# Pairing with the edge of a plant PH domain

An exposed β-strand edge poses a double chemical problem. Its backbone offers hydrogen bonds that need a partner in the right register, while the neighbouring side chains mix greasy patches with charges that are costly to strip of water. The site on our target, a PH domain-containing protein from green plants, is such an edge, with a helix alongside.

Target sequence: MASLWRAATTALTQTQTTQTDCDGVEFWSNPERTGWLMKQGEYIKTWRRRWFVLKQGKLFWFKDSTVTRESKPRGVIPVATCLTVKGAEDVLNKQHAFELSTRTETMYFIADSEKEKEDWINSIGRSIVQHSRSVTDSEIVDYDNKR

Starting minibinder: MLIIEAYFNKEYNVIVLHIRKPDGSSSGHQWVVVRLEDGLRFPINIRSKFSKEELEIIKKVAKEAIKKFLKQQ

Structure prediction before any mutation:
């Protein structure tokens, strides 16, 4: 039972556990990249500033930048489920915007600068190369089926 | 006008394309996963971000990357 994945602690009594989320990843030490990003909320489509940590195939975010072993992430995205990371300035009409897409959803972010945006896109992209381990028919997103 | 690099993950039979422009502009910058068997159908949401001409170049490079990856198997 060691790797108990589990649910966001949202209204439906789902409990966010660390299985697929943290799963032994020490997000408080030696991260691959950290920094502030604006992230669009899932239920309330407002923009919130979150501290992001990329490490070991997972992208975590926190309410503040003081991240320790005792910190609890506000959320996490397993990079292995990601299919694209790309600029989104034209989609959002916002400078320094980018998106991260999985099979089921697209998440939007705004960086503090163009350089930070490009660095995040590249850091996540390299992580996708290293950690993308599950590409099945059920996980394929057909972006364009006209051939 | 585009720089396209292909990365191969042989363990999971995944190709990832890194697409960008030479001047470093963010326009068109993306990383996208391409399945080997789906490369001909091209299940990537590329078309909404590139001109028709640019999409043809990306498709051509994706097809060549798939051929190259298969030869290395």
């Amino acid at each position: 039972m060691a790797s108990l994945w589990r649910a966001a602690t949202t209204a439906l009594t789902q409990t966010q556990t660390t299985q697929t989320d943290c799963d032994g990843v020490e997000f408080w030490s030696n991260p691959e990249r950290t920094g502030w990003l604006m992230k669009q909320g899932e239920y309330i489509k407002t923009w919130r500033r979150r501290w992001f940590v990329l490490k070991q195939g997972k992208l975590f975010w926190f309410k503040d930048s003081t991240v320790t072993r005792e910190s609890k992430p506000r959320g996490v995205i397993p990079v292995a489920t990601c299919l694209t990371v790309k600029g989104a300035e034209d989609v959002l009409n916002k400078q320094h915007a980018f998106e991260l897409s999985t099979r089921t959803e697209t998440m939007y972010f705004i960086a503090d600068s163009e350089k930070e945006k490009e660095d995040w896109i590249n850091s996540i992209g390299r992580s996708i190369v290293q950690h993308s381990r599950s590409v099945t028919d059920s996980e394929i997103v057909d972006y364009d089926n006209k051939r | 006008m585009l720089i396209i690099e292909a990365y191969f993950n042989k363990e999971y039979n995944v190709i990832v394309l890194h697409i960008r422009k030479p001047d470093g502009s963010s326009s068109g910058h993306q990383w996208v996963v391409v399945r080997l068997e789906d490369g001909l159908r091209f299940p990537i949401n590329i078309r909404s971000k590139f001109s028709k001409e640019e999409l043809e170049i990306i498709k051509k490079v994706a097809k060549e990357a798939i051929k190259k990856f298969l030869k290395q198997q």

All structures and outcomes here come from computation, and no affinity has been measured. Residues numbered up to 73 belong to the binder; every higher number mentioned belongs to the target.

## Trial 1: positions 14, 29 and 35

Q: Val14 rests on Val135. His29 pairs with Gly87's backbone, touches Ile121 and hydrogen-bonds to Glu118 and Asn122. Arg35 meets Val135 and Ile140 and salt-bridges Asp137. How does p.Val14Lys/p.His29Asn/p.Arg35Phe compare with the starting design?

A: It is predicted to outperform it by far, and becomes the current lead. The binder shifts, and Lys14 hydrogen-bonds to the backbone of Ile128 and His131. Asn29 keeps the bonds to Glu118 and Asn122, while Phe35 finds no lasting partner. Lysine may suit the free carbonyls at the helix's end, though no substitution is tested alone.

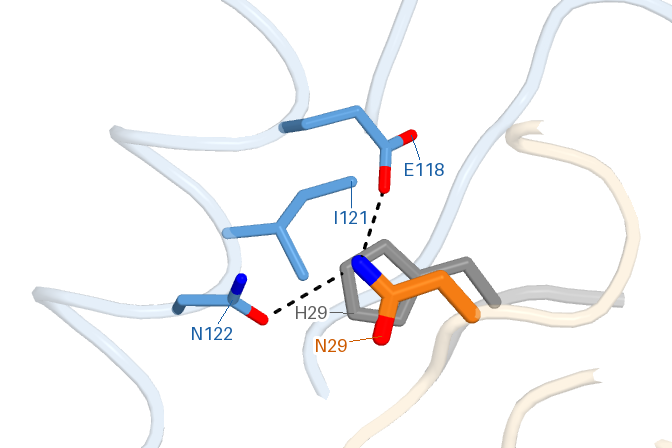
p.His29Asn beside target Glu118, Ile121 and Asn122, with the old side chain gray, the new one orange and target residues blue. In every panel, a dashed line is a polar contact in that particular model; the text counts only contacts that most of the models share.

## Trial 2: positions 32, 36 and 49

Q: Val32 grazes Leu83 and Thr84, Leu36 grazes Leu83 and Arg103, and Lys49 salt-bridges Asp90. Does p.Val32Ile/p.Leu36Met/p.Lys49Ala favour binding or disfavour it?

A: Neither, the prediction suggests, so the current lead stays. Ile32 and Met36 remain peripheral, Ala49 loses the salt bridge, and Asn29 gains backbone pairing with Gly87. The bridge seems either dispensable or compensated.

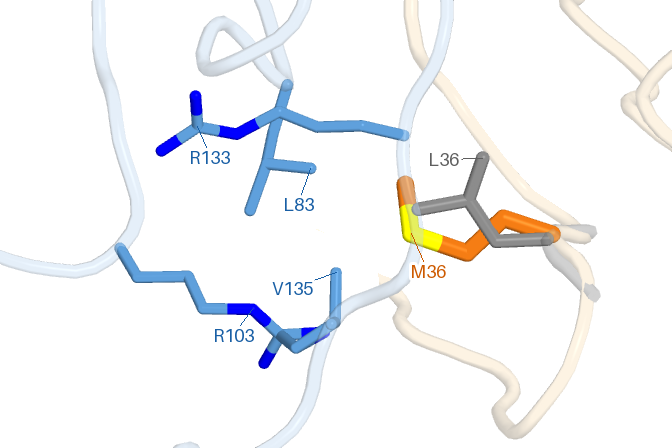
p.Leu36Met near target Leu83 and Arg103, with the old binder overlaid on the new pose.

## Trial 3: positions 18, 29 and 31

Q: His18 brushes Asn122, and Asn29 bonds to Glu118 and Asn122. Trp31 pairs with Val85's backbone, bonds to Asn122 and lies against Ile121, Gly125, Arg126 and Val129. Does p.His18Gln/p.Asn29Lys/p.Trp31Gln strengthen binding?

A: No, predicted binding gets much weaker, and the model cannot place the binder reliably. Losing the indole is a plausible cause, since glutamine cannot cover the same nonpolar surface.

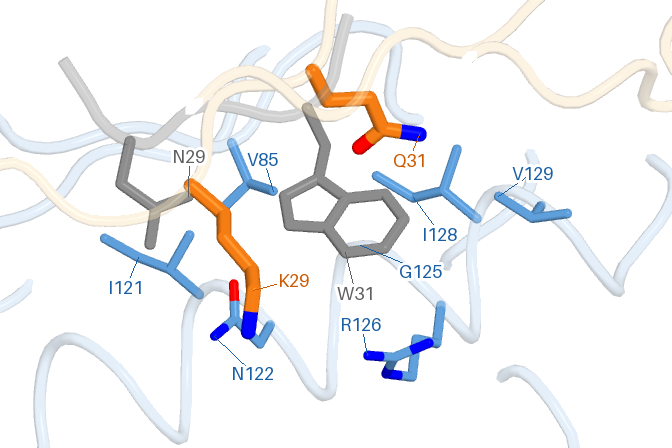
p.Trp31Gln/p.Asn29Lys overlaid on the earlier pose, near target Val85, Ile121 and Asn122.

## Trial 4: positions 18, 41 and 46

Q: His18 skims Asn122, Arg41 sits near the like-charged Arg103, and Ile46 has no regular partner. How does p.His18Leu/p.Arg41Trp/p.Ile46Gln compare with the current lead?

A: It falls far short in the prediction. None of the new residues engages the target, and Asn29 loses Glu118 as the binder moves. That loss may outweigh any relief from charge repulsion.

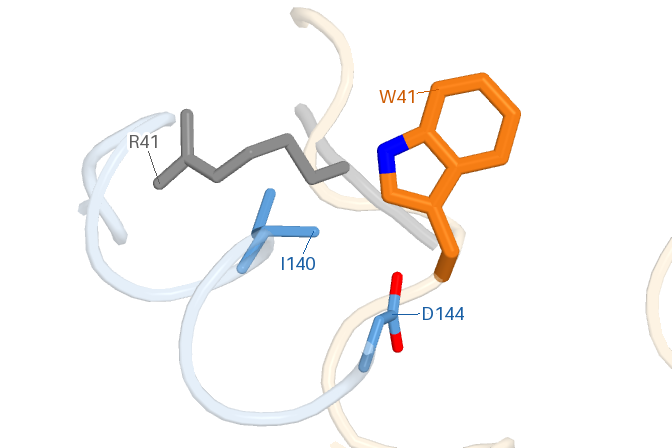
p.Arg41Trp with target Ile140 and Asp144, the old binder overlaid on the new pose.

## Trial 5: positions 12, 30 and 32

Q: Tyr12 leans on His131 and Ser132, Gln30 lies along Lys86, and Val32 grazes Leu83 and Thr84. Does p.Tyr12Phe/p.Gln30Arg/p.Val32Ile favour binding or disfavour it?

A: It strongly disfavours modelled binding. Phe12 keeps only Ser132, Arg30 stays against Lys86, Ile32 remains marginal, and Trp31 no longer packs against Val85. Ile32 was tolerated in trial 2, so suspicion falls on the missing hydroxyl or the positive charge beside Lys86.

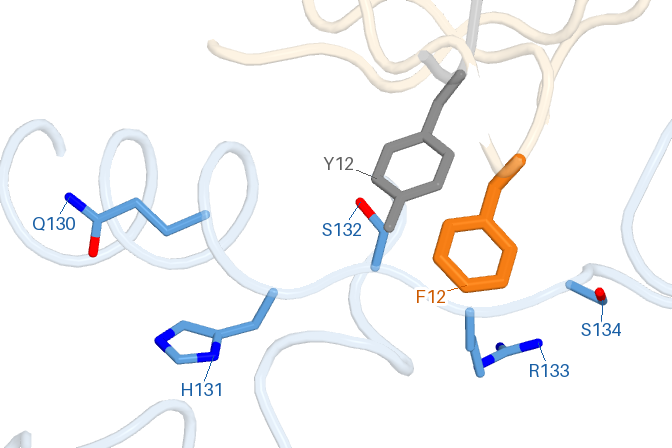
p.Tyr12Phe beside target His131, Ser132 and Arg133.

## Trial 6: positions 9, 32 and 41

Q: Asn9 hydrogen-bonds to Val129's backbone, Val32 sits at the fringe of Leu83 and Thr84, and Arg41 is near Arg103. Does p.Asn9Asp/p.Val32Ile/p.Arg41Phe strengthen binding?

A: No, it is predicted to weaken it. Asp9 only brushes Ser132, and Ile32 and Phe41 add nothing. Nearby, Tyr12 loses His131 and Lys14 loses Ile128. A carboxylate facing backbone carbonyls may unsettle this corner.

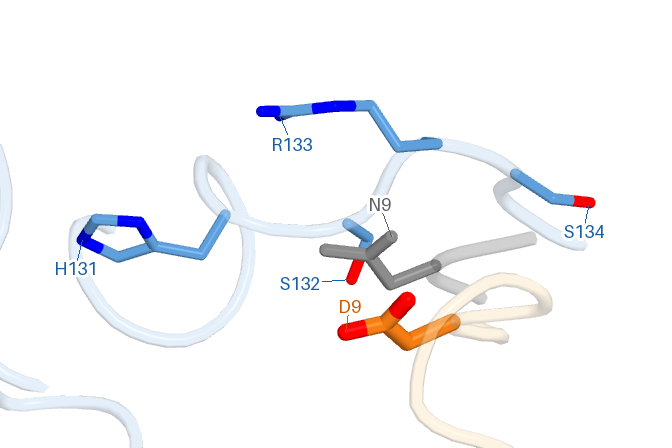
p.Asn9Asp near target His131 and Ser132, with the old binder overlaid on the new pose.

## Trial 7: positions 12, 29 and 41

Q: Tyr12 contacts His131 and Ser132, Asn29 bonds to Glu118 and Asn122, and Arg41 neighbours Arg103. How does p.Tyr12Asn/p.Asn29Arg/p.Arg41Tyr compare with the current lead?

A: Its computed affinity falls well short. Arg29 salt-bridges Glu118, touches Ile121 and still bonds to Asn122, but Asn12 hardly reaches Ser132, Tyr41 is unengaged, and Lys14 loses Ile128. The new bridge may not repay the lost aromatic contact.

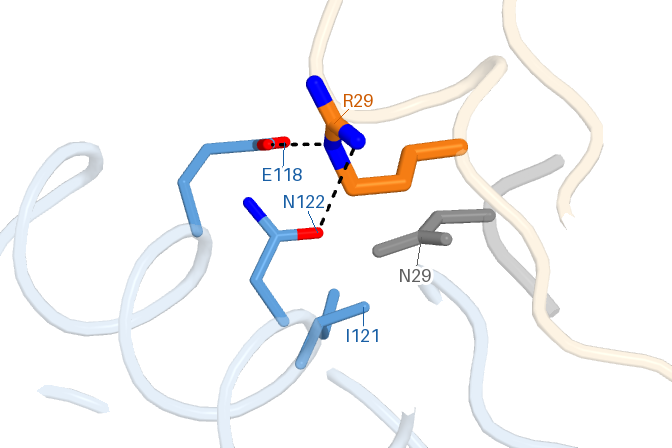
p.Asn29Arg with target Glu118, Ile121 and Asn122, the old binder overlaid on the new pose.

## Trial 8: positions 14, 33 and 45

Q: Lys14 bonds to the backbone of Ile128 and His131, Val33 pairs with and rests on Leu83, and Asn45 has no stable contact. Does p.Lys14Leu/p.Val33Thr/p.Asn45Tyr favour binding or disfavour it?

A: The prediction is heavily against it. Thr33 keeps the pairing and adds a bond to Leu83's backbone, Tyr45 stays free, and Leu14 merely grazes Ser132. Leucine cannot replace lysine's hydrogen bonds, which probably contributes.

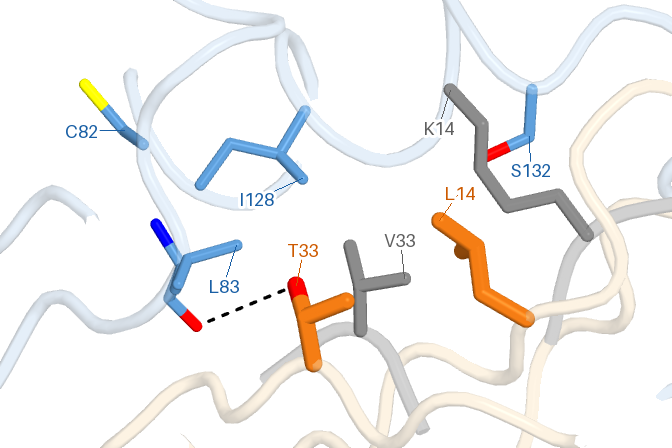
p.Val33Thr/p.Lys14Leu near target Leu83, Ile128 and Ser132, with the old binder overlaid on the new pose.

## Trial 9: positions 12, 29 and 32

Q: Tyr12 lies against His131 and Ser132, Asn29 links Glu118 and Asn122, and Val32 skims Leu83 and Thr84. Does p.Tyr12Asn/p.Asn29Gln/p.Val32Asn strengthen binding?

A: No, expected binding drops sharply, and no dependable complex emerges. Glutamine may overreach asparagine's partners, while Asn32 is less suited to a strand than valine.

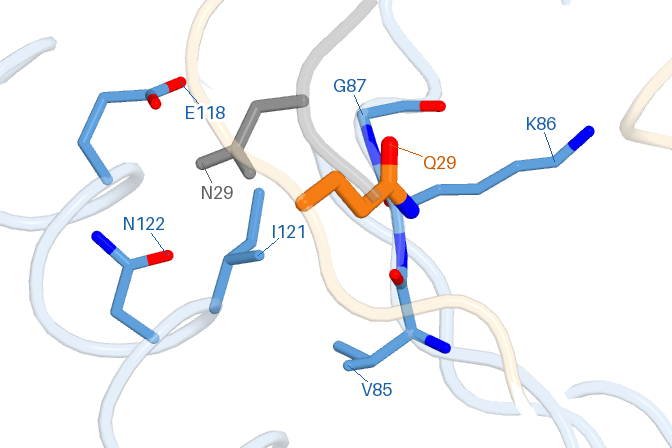
p.Asn29Gln overlaid on the earlier pose, near target Gly87, Glu118 and Asn122.

## Trial 10: positions 30, 33 and 46

Q: Gln30 touches Lys86, Val33 pairs with Leu83, and Ile46 lacks a consistent partner. How does p.Gln30Lys/p.Val33Asn/p.Ile46Tyr compare with the current lead?

A: It is predicted to do much worse. Yet Lys30 still touches Lys86, Asn33 adds bonds to Cys82's backbone and Ser132, and Tyr46 reaches Leu83 and Thr84. These gains don't explain the result; adjacent positive charges or the cost of dehydrating Asn33 might.

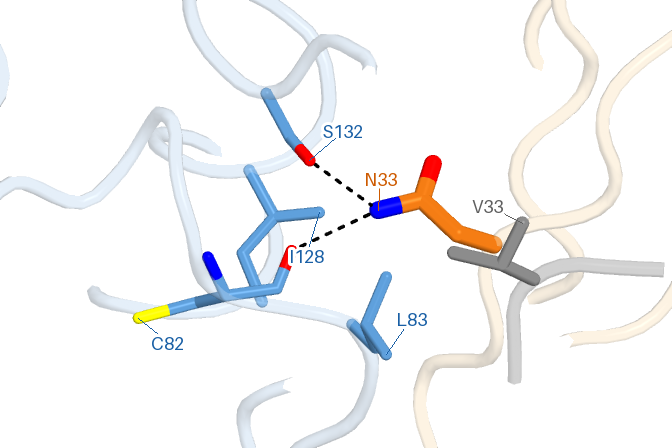
p.Val33Asn among target Cys82, Leu83, Ile128 and Ser132.

## Trial 11: positions 12, 29 and 36

Q: Tyr12 meets His131 and Ser132, Asn29 bonds to Glu118 and Asn122, and Leu36 brushes Leu83 and Arg103. Does p.Tyr12Lys/p.Asn29Gln/p.Leu36Ser favour binding or disfavour it?

A: It greatly disfavours predicted binding, leaving the binder's position uncertain. As in trial 9, Gln29 arrives together with the loss of Tyr12's ring, so either could be responsible.

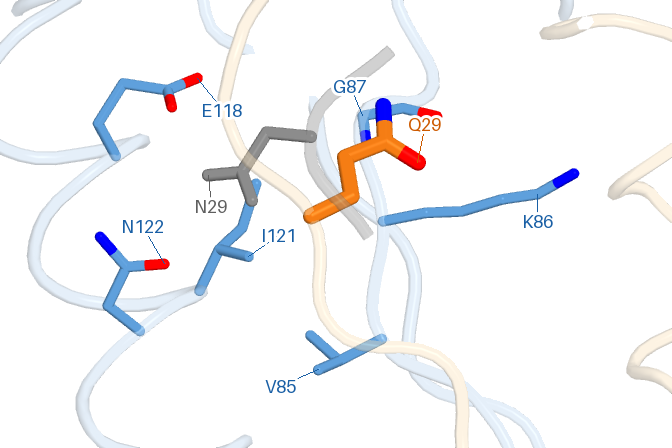
p.Asn29Gln near target Glu118, Ile121 and Asn122, overlaid on the earlier pose.

## Trial 12: positions 18, 29 and 31

Q: His18, Asn29 and Trp31 all meet Asn122, with Asn29 also holding Glu118 and Trp31 spanning Val85 to the helix. Does p.His18Arg/p.Asn29His/p.Trp31Phe strengthen binding?

A: No, modelled binding is far weaker, without a trustworthy arrangement. Phenylalanine is aromatic, but it is smaller than tryptophan and lacks the ring NH that can bond to Asn122, a likely handicap.

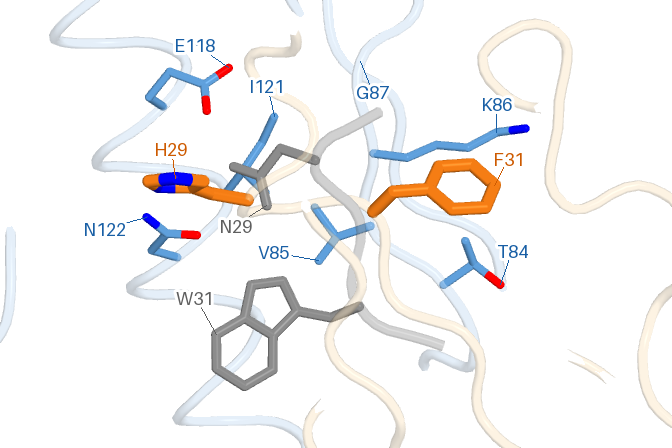
p.Trp31Phe/p.Asn29His overlaid on the earlier pose, near target Val85, Glu118 and Asn122.

## Trial 13: positions 9, 26 and 33

Q: Asn9 bonds to Val129's backbone, Ser26 bonds to Lys117, and Val33 pairs with Leu83. How does p.Asn9Leu/p.Ser26Glu/p.Val33Leu compare with the current lead?

A: It trails by a wide predicted margin. Leu9 rests on Val129, and Leu33 keeps its pairing while reaching Val135 and Tyr143. Glu26 loses Lys117, perhaps repelled by nearby Glu89 and Glu114, and Lys14 exchanges Ile128 for Val135. The contacts identify no clear culprit.

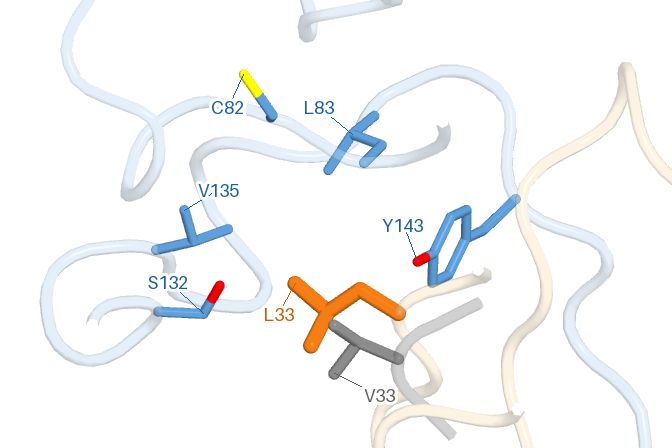
p.Val33Leu near target Leu83, Val135 and Tyr143, with the old binder overlaid on the new pose.

## Trial 14: positions 14, 29 and 31

Q: Lys14 bonds to the backbone of Ile128 and His131, Asn29 to Glu118 and Asn122, and Trp31 lies between Val85 and the helix. Does p.Lys14Glu/p.Asn29His/p.Trp31Phe favour binding or disfavour it?

A: It severely disfavours computed binding, and the model settles on no convincing complex. Beyond repeating two substitutions from trial 12, it puts an acid where backbone carbonyls presumably prefer a donor.

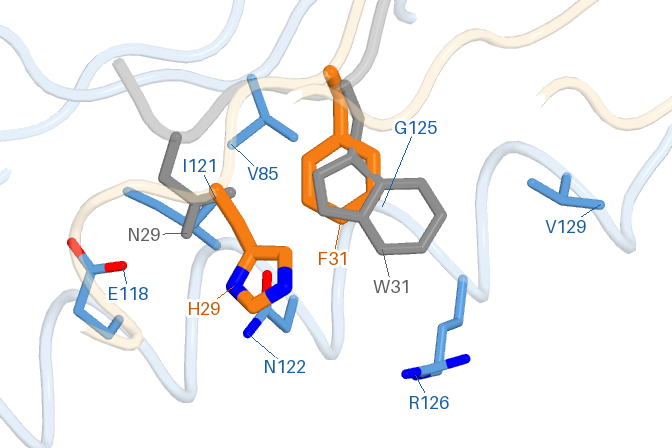
p.Trp31Phe/p.Asn29His overlaid on the earlier pose, near target Ile121, Asn122 and Val129.

## Trial 15: positions 14, 30 and 32

Q: Lys14 holds the backbone of Ile128 and His131, Gln30 touches Lys86, and Val32 grazes Leu83 and Thr84. Does p.Lys14Asn/p.Gln30Trp/p.Val32Tyr strengthen binding?

A: No, it is expected to bind much more weakly. Trp30 lies on Lys86 and Tyr32 on Thr84, but Asn14 loses its hold, probably for lack of reach. The binder also shifts so that Lys49 approaches the like-charged Lys86.

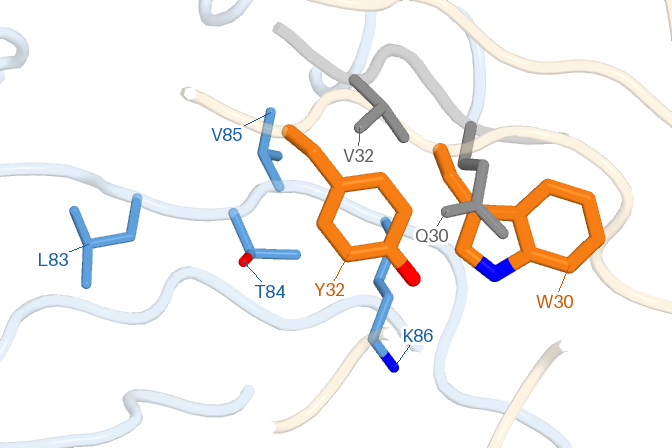
p.Gln30Trp/p.Val32Tyr along target Leu83, Thr84, Val85 and Lys86.

## Trial 16: positions 14, 29 and 31

Q: Lys14 engages Ile128 and His131, Asn29 engages Glu118 and Asn122, and Trp31 contacts Val85 and the helix. How does p.Lys14Val/p.Asn29His/p.Trp31Phe compare with the current lead?

A: It falls far short in the model, with no reliable placement. Val14 and His29 both belong to the starting design, which forms a defined interface, so Phe31 is the leading suspect. Phe35 also differs from the start, however.

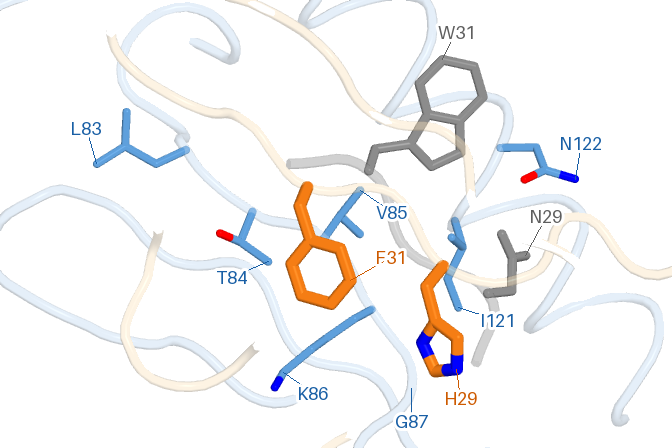
p.Trp31Phe/p.Asn29His overlaid on the earlier pose, near target Val85, Gly87 and Ile121.

## Trial 17: positions 7, 29 and 46

Q: Tyr7 rests on Val129, Asn29 bonds to Glu118 and Asn122, and Ile46 is unengaged. Does p.Tyr7Leu/p.Asn29Trp/p.Ile46Gln favour binding or disfavour it?

A: It markedly disfavours predicted binding, and the docking is uncertain. Tryptophan may fit poorly in the polar niche at 29, while leucine may cover Val129 less well than tyrosine.

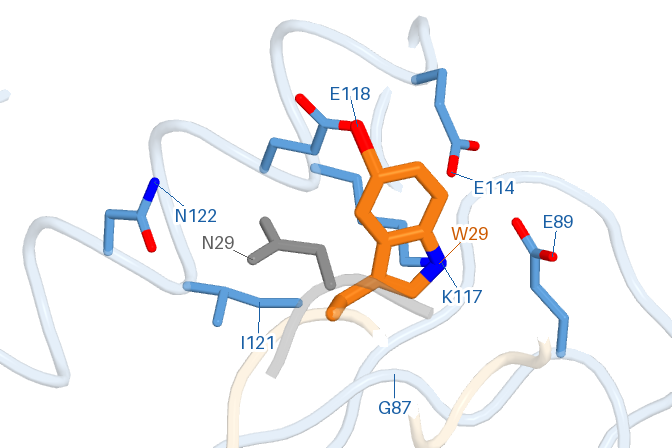
p.Asn29Trp near target Gly87, Glu118, Ile121 and Asn122.

## Trial 18: positions 7, 14 and 33

Q: Tyr7 covers Val129, Lys14 bonds to Ile128 and His131, and Val33 pairs with Leu83. Does p.Tyr7Val/p.Lys14Tyr/p.Val33Phe strengthen binding?

A: No, computed binding is far weaker, and no credible geometry results. Rings at 14 and 33 could crowd each other near Ile128, just as Val129 loses its aromatic neighbour.

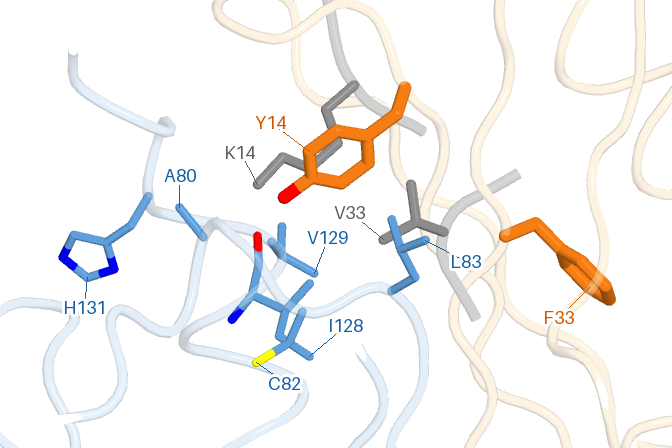
p.Val33Phe/p.Lys14Tyr overlaid on the earlier pose, near target Cys82, Leu83 and Ile128.

## Trial 19: positions 9, 11 and 30

Q: Asn9 bonds to Val129's backbone, Glu11 has no lasting contact, and Gln30 lies along Lys86. How does p.Asn9Leu/p.Glu11Lys/p.Gln30Ile compare with the current lead?

A: It is predicted to outperform it, and becomes the current lead. Leu9 brushes Val129 and Ser132, Lys11 stays free, and Ile30 rests on Lys86. Tyr12 moves from His131 to Arg133 and Ser134, while Lys14 trades Ile128's backbone for Arg133's. Isoleucine may steady the strand and suit Lys86's aliphatic stem, but Leu9 also appears in trial 13, and no single substitution can take the credit.

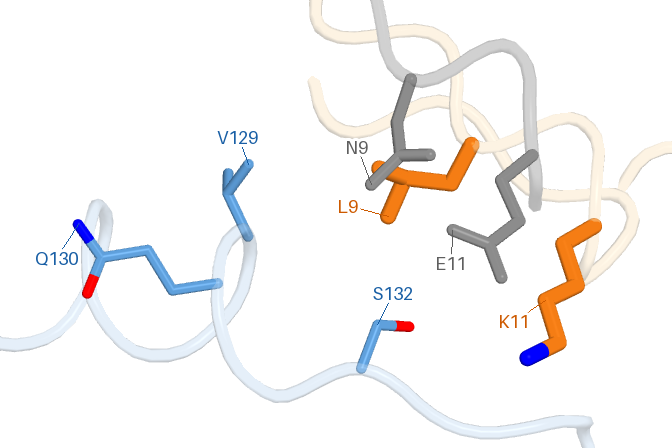
p.Asn9Leu/p.Glu11Lys near target Val129, Gln130 and Ser132.

## The resulting design

The best design carries the substitutions of trials 1 and 19, p.Asn9Leu/p.Glu11Lys/p.Val14Lys/p.His29Asn/p.Gln30Ile/p.Arg35Phe. Its modelled interface is confident, and its predicted binding is far better than the starting design's.

Final sequence: MLIIEAYFLKKYNKIVLHIRKPDGSSSGNIWVVVFLEDGLRFPINIRSKFSKEELEIIKKVAKEAIKKFLKQQ

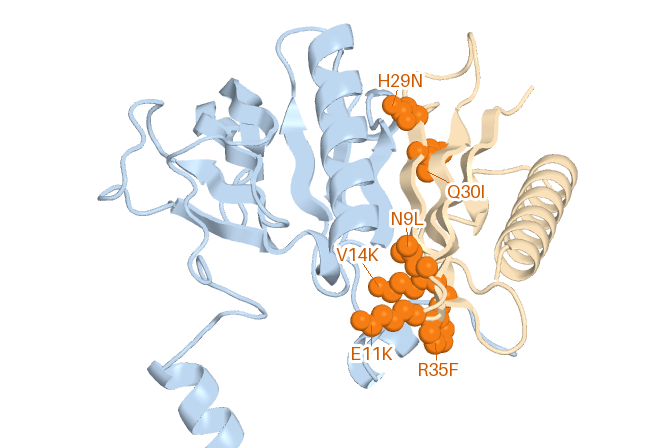
The final complex, with the target pale blue, the binder pale orange and side chains that differ from the start as orange spheres.

## What this target wants

The predictions favour a binder strand whose positions 29, 31 and 33 pair with target Gly87, Val85 and Leu83. Tryptophan at 31 covers the neighbouring helix and bonds to Asn122, a compact amide at 29 meets Glu118 and Asn122, and valine suits 33. Between them, isoleucine at 30 and valine or isoleucine at 32 fit over Lys86 and Thr84.

At the helix's end, the models favour tyrosine at 7 against Val129, tyrosine at 12 against the Ser132 loop, and a long, positive hydrogen-bond donor at 14. In the final model, Phe35 and binder residues 41 to 47 extend the interface, mainly around Tyr143 and Asp144.

Predicted binding suffers in variants that replace Trp31, Asn29, Val33, Lys14 or either tyrosine, put a positive charge at 30, or put an acid at 9 or 26. Since substitutions always come in groups, these warnings are inferences. Extra salt bridges and hydrogen bonds do not by themselves ensure a better prediction.